User: The target is an L-2-haloalkanoic acid dehalogenase from Bacillaceae: MKAILFDLDGTLFNRDLALMNFAEMQYDNWEELHSKLTREQYTELFLRLDKNGYVWKDAVYKTIAKKLELSAQPEDLLKDYQVNFHTSCAPCEITADVMKTLKAKGLKLGIITNGFTEFQRKTIQTMGIEDFFDVVVISEEAGLRKPDTAIFQLALKIMNIEPKYAVYVGDHPENDVKAAMDAGLNAIWMKTKHYNQADHADWHISRIEEVLEVPFIRGK

The starting design is a 93-residue minibinder: MKSLRFDFSDFRFFSSSDDDDDDDDDYDSPRRLFYKALRFLVKKSDKYSPEEFKEAVEELLDKLEDLFAKFGLAKKFKPSIRILYLLLKAADR

How does it sit on the target?

Model: The structures and outcomes discussed here are all computed predictions, with no experiment behind them. The binder lays helices 1 and 3 against a patch of target helices and loops. Its L38, V42, I83 and L87 surround target L154, while L86, L87 and A90 cover target I158. Binder S45, L87 and, from helix 2, F53 lie against target K157.

Around this core, binder Y35 and S80 hydrogen-bond to the backbone of target E140 and E141, respectively. Binder R39 forms a salt bridge with target D148, K43 hydrogen-bonds to target T149 and Q153, and R82 sits near the like charge of target R121.

User: With that as the baseline, what does the first step, Y35M in helix 1, do?

Model: It is predicted to weaken binding. Methionine still touches target G143 but loses the contact with A142 and the hydrogen bond to E140. Binder K43 also loses its bond to target Q153. Tyrosine probably suits this spot because it offers both a broad ring and a hydroxyl.

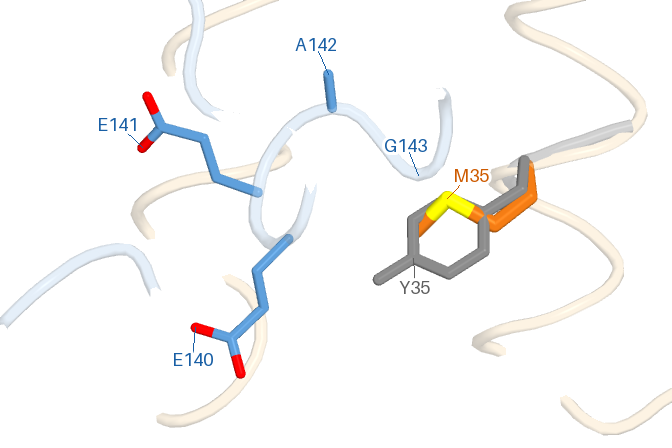
Y35M beside target E140, E141, A142 and G143, with the old side chain gray, the new one orange and target residues blue. Only one of the repeated predictions is pictured each time, with dashes for its possible hydrogen bonds; a bond that most other predictions lack is treated as absent in the text.

User: What about L86Q in helix 3?

Model: Predicted binding is stronger, and this becomes the baseline. Glutamine rests against target I158 as leucine does, and binder P79 gains a contact with target T117. An amide may suit the rim of a hydrophobic patch, though the contacts do not establish the reason.

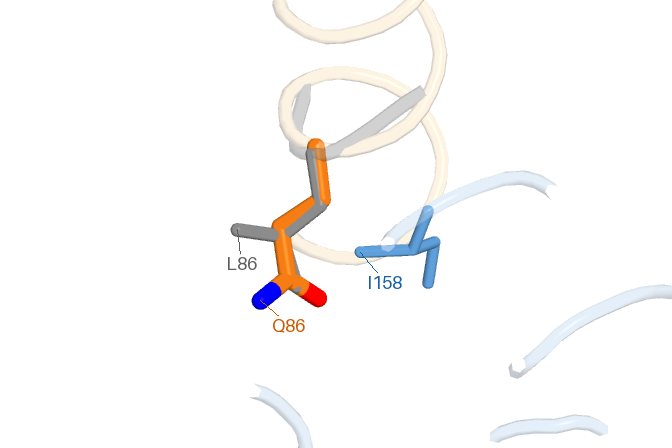
L86Q beside target I158.

User: And A90L, a turn further along?

Model: That ranks far lower. Alanine fits against target I158, whereas the leucine variant has no reliable placement on the target. The likely reading is that there is room here only for a small side chain.

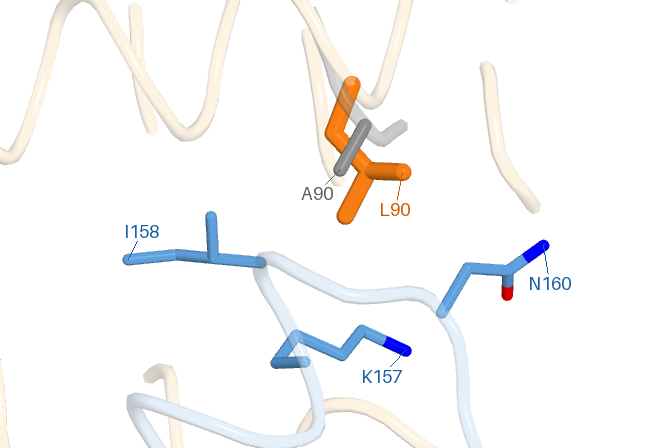
A90L with target K157, I158 and N160.

User: What happens with S15A, in a loop?

Model: It is predicted to be tolerated, with no real gain, so the baseline stays. Neither serine nor alanine keeps a contact with the target.

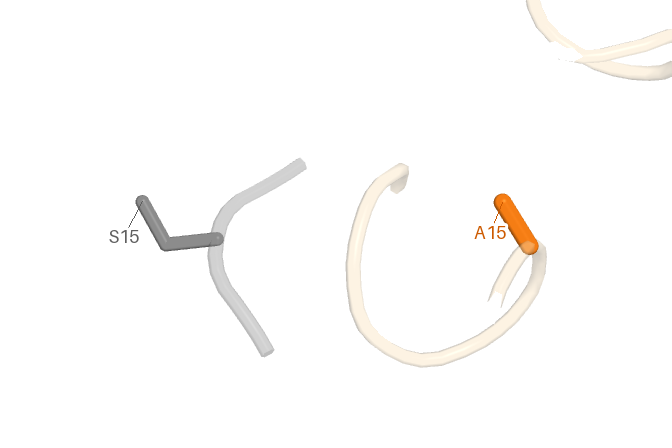
S15A, with the old binder laid onto the new pose and no target residue nearby.

User: Does removing a loop charge with D19A matter?

Model: Predicted binding is about the same, and the change is not kept. Position 19 has no lasting target partner either way, so its charge appears to contribute little.

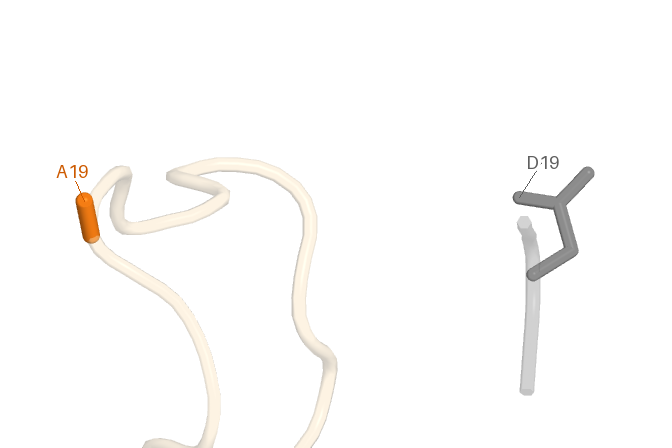
D19A, with the old binder overlaid on the new pose and no target residue in range.

User: Suppose F53Y and D62E in helix 2 come with S80P and R82S in helix 3?

Model: The predicted effect is strongly negative, and no convincing complex emerges. In the baseline, F53 meets target K157, S80 bonds to target E141, R82 is near target R121, and D62 has no stable contact. Proline could remove the hydrogen bond and distort the helix, outweighing any relief of charge repulsion, but no change is isolated.

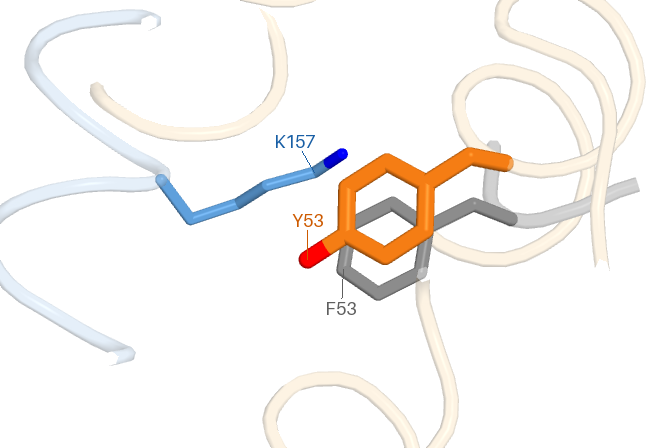
F53Y beside target K157.

User: How does V42K in helix 1 fare?

Model: It is predicted to be very damaging. Valine nestles among target A150, Q153 and L154, and with lysine the binding position becomes uncertain. Burying a long, charged side chain in that largely nonpolar spot is probably costly.

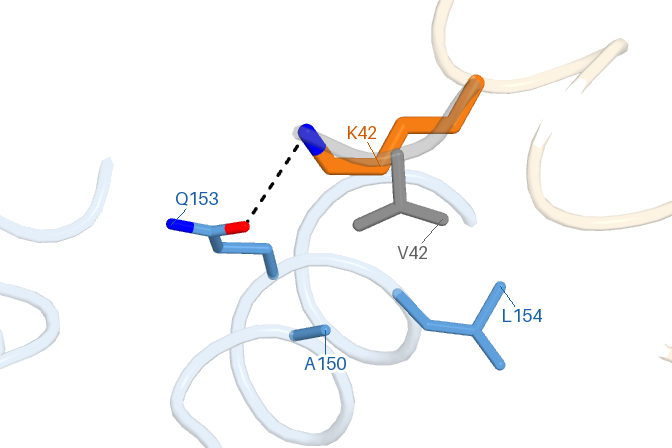
V42K with target A150, Q153 and L154.

User: What of V42W and K43M in helix 1, plus P79Y and L87I in helix 3?

Model: This step ranks far below the baseline and gives no dependable pose. It alters V42 and L87, both on target L154, removes the K43 amine that bonds to target T149 and Q153, and enlarges P79 beside target T117 and E141. Crowding by the new rings is plausible, but the causes cannot be separated.

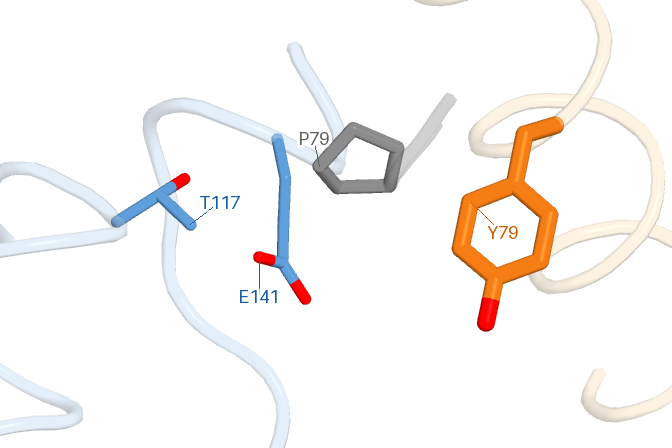
P79Y near target T117 and E141, with the variant laid onto the earlier design's pose.

User: And F34V, Y35S and K43N in helix 1, with I83D in helix 3?

Model: Predicted binding is much weaker, with no settled docking position. In the baseline, F34 only grazes target E141 and A142, Y35 touches target G143, and K43 supplies hydrogen bonds. Binder I83 lies against target E141, A142 and L154, so aspartate would put a negative charge beside an acid and nonpolar groups. That may hurt, as may losing the rings.

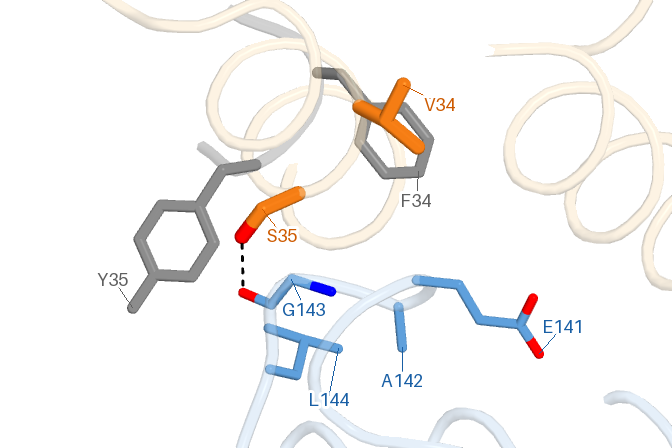
Y35S and F34V with target E141, A142, G143 and L144.

User: What follows from R5H in a loop, R32E and K43E in helix 1, and F53R in helix 2?

Model: Together they are predicted to weaken binding greatly. Binder E43 trades the lysine's hydrogen bonds for a place near the like charge of target D148. R53 loses the contact with target K157, although binder D46 gains a salt bridge to that lysine. Positions 5 and 32 have no steady partner before or after, so suspicion falls on 43 or 53.

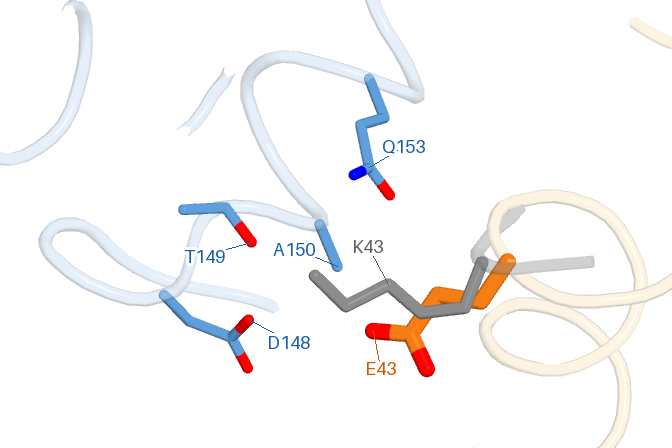
K43E with target D148, T149, A150 and Q153.

User: How about K43S with P79L, I83L and Q86M in helix 3?

Model: The variant ranks far lower and cannot be placed with confidence. The changes affect the hydrogen bonds of K43 and the packing of P79 on target T117 and E141, I83 around target L154, and Q86 on target I158. Helix 3 may need particular shapes as well as hydrophobicity, though no single change can be blamed.

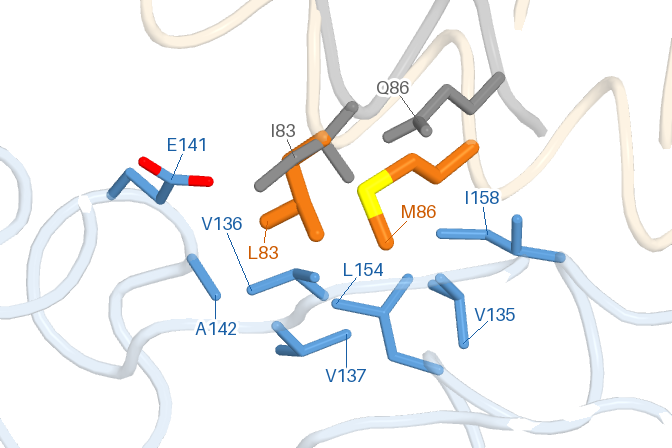
I83L and Q86M laid onto the earlier design's pose, with target V135, V136, V137, E141, A142, L154 and I158.

User: What about D22S in a loop, with K43D, K54R and S80N in helices 1, 2 and 3?

Model: The combination is predicted to be advantageous, and all four changes enter the baseline. N80 keeps the hydrogen bond to the backbone of target E141. D43 gives up the lysine's contacts with target T149, A150 and Q153, and binder P79 leaves target T117 and E141. Positions 22 and 54 remain without stable contacts. These contacts do not explain the gain, but they suggest the K43 hydrogen bonds are dispensable.

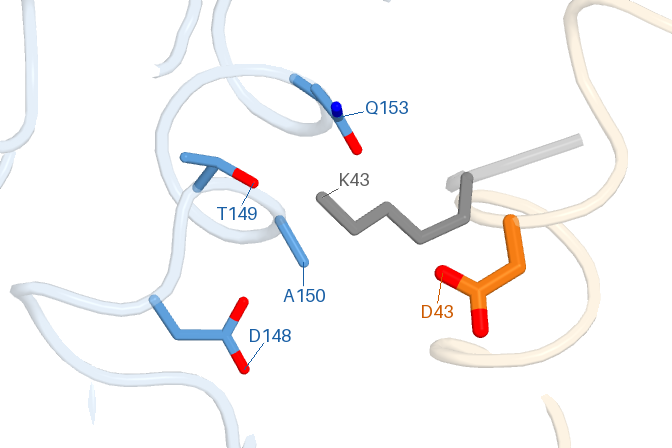
K43D with target D148, T149, A150 and Q153.

User: What does F53V do alone?

Model: It is predicted to weaken binding sharply. Valine loses the ring's contact with target K157. Binder S45 switches from packing against that lysine to hydrogen-bonding with it, and D46 adds a salt bridge. These polar links apparently cannot replace a broad nonpolar face against the lysine's long side chain.

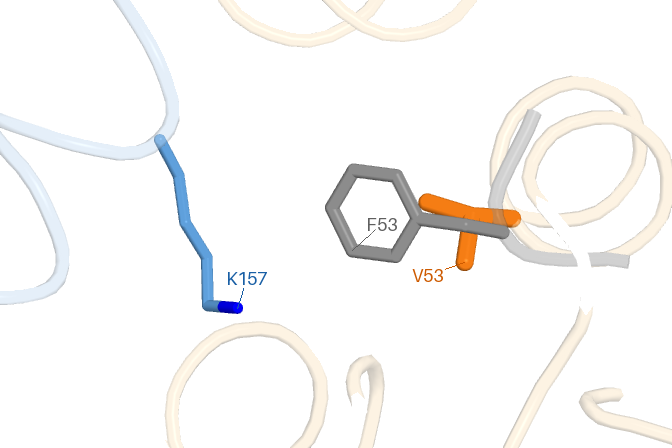
F53V beside target K157.

User: And L64M in helix 2?

Model: The predicted effect is neutral, so leucine stays. Neither residue holds a target contact. Binder P79 regains target T117 and E141 without evident benefit, which suggests those contacts count for little.

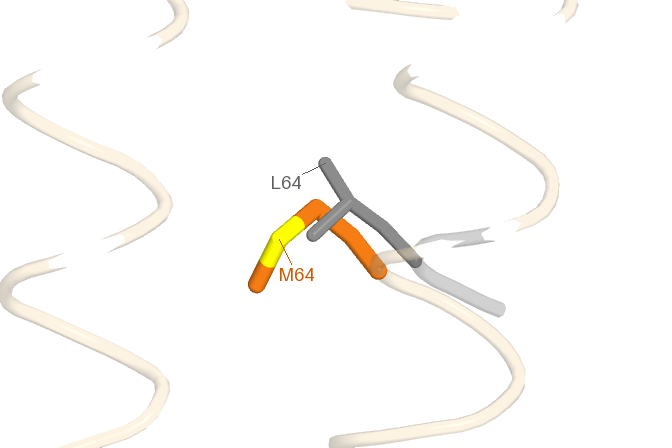
L64M, with no target residue close enough to draw.

User: What if L38F in helix 1 joins I83F, Q86R and L87Y in helix 3?

Model: Predicted binding is far weaker, and the complex has no trustworthy arrangement. Baseline L38, I83 and L87 all converge on target L154, so three aromatic replacements may overfill the space. Arginine at 86, beside target I158, could also contribute.

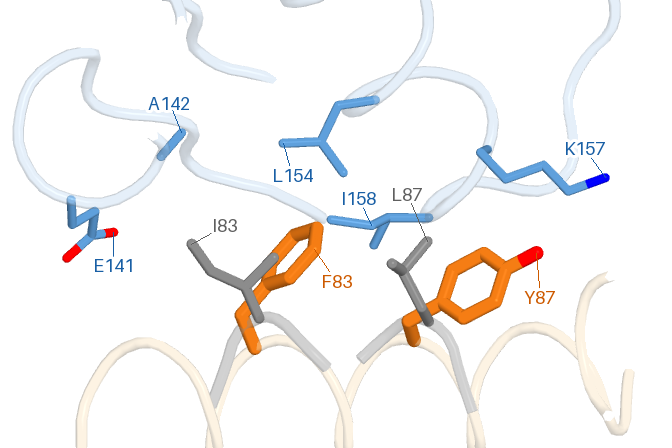
I83F and L87Y laid onto the earlier design's pose, with target E141, A142, L154, K157 and I158.

User: How do Y35H, V42N and S45D in helix 1 do alongside F53W?

Model: They are predicted to be highly damaging, leaving the pose unresolved. Histidine may not reach the backbone of target E140 as tyrosine does, and asparagine puts a polar group where valine meets target A150 and L154. The other two changes alter residues that flank target K157. Any of these could matter.

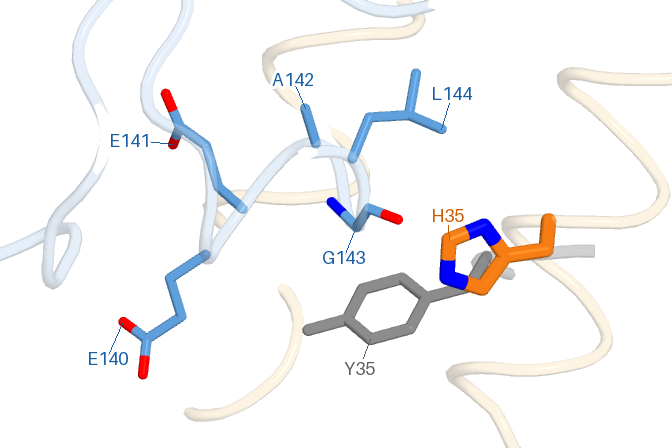
Y35H with target E140, E141, A142, G143 and L144.

User: What about the loop change R5H by itself?

Model: It ranks about level with the baseline and is not adopted. Neither side chain engages the target steadily, so R5H is unlikely to explain the earlier drop seen with R32E, K43E and F53R.

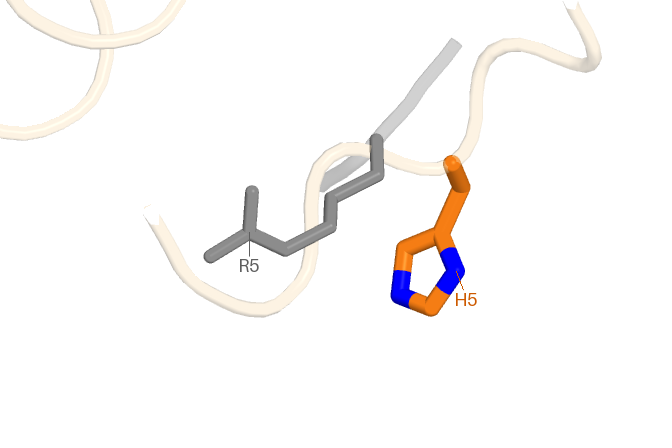
R5H, with no target residue near enough to show.

User: And F53I in helix 2?

Model: The predicted effect is strongly negative. Isoleucine loses the contact with target K157, and new contacts from binder R39 to target A150 and from P79 to target E141 do not compensate. Since valine behaves similarly, hydrophobicity alone seems insufficient, and the ring's reach or flat shape probably matters.

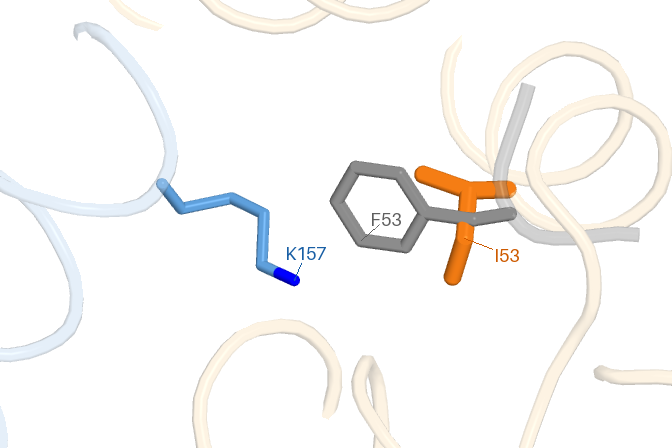
F53I beside target K157.

User: Which design comes out best overall?

Model: The one carrying D22S, K43D, K54R, S80N and L86Q. It ranks far higher than the start and has a confidently predicted interface: MKSLRFDFSDFRFFSSSDDDDSDDDDYDSPRRLFYKALRFLVDKSDKYSPEEFREAVEELLDKLEDLFAKFGLAKKFKPNIRILYQLLKAADR

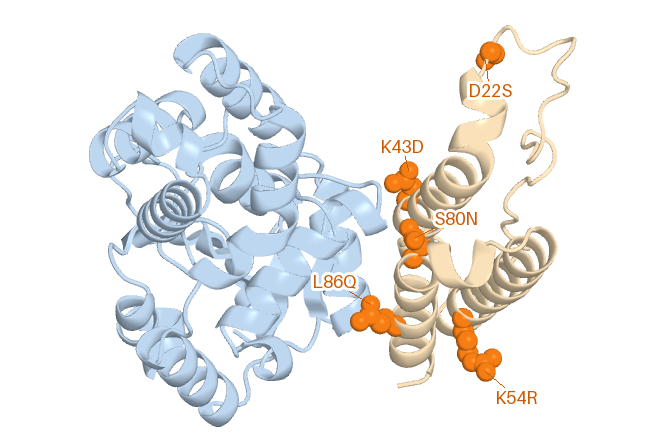
The whole final complex, with the target pale blue, the binder pale orange and side chains that differ from the start as orange spheres.

User: So what does this target want from a binder?

Model: The predictions favor a closely fitted aliphatic core, with binder L38, V42, I83 and L87 around target L154. Against target I158, they prefer small alanine at 90 and glutamine over leucine at 86. They also favor two aromatic residues: F53 against target K157, and Y35 bonding to the backbone of target E140.

At the edges, the best design keeps the salt bridge from R39 to target D148 and a hydrogen bond from N80 to target E141, though neither is tested alone. Lysine at 43 appears unnecessary, and single changes away from the interface make little predicted difference.

The predictions argue against lysine at 42, extra bulk at 90, and swapping the ring at 35 or 53 for a nonaromatic side chain. Aromatics in the core, aspartate at 83 and proline at 80 also look risky, although that evidence comes only from combined changes.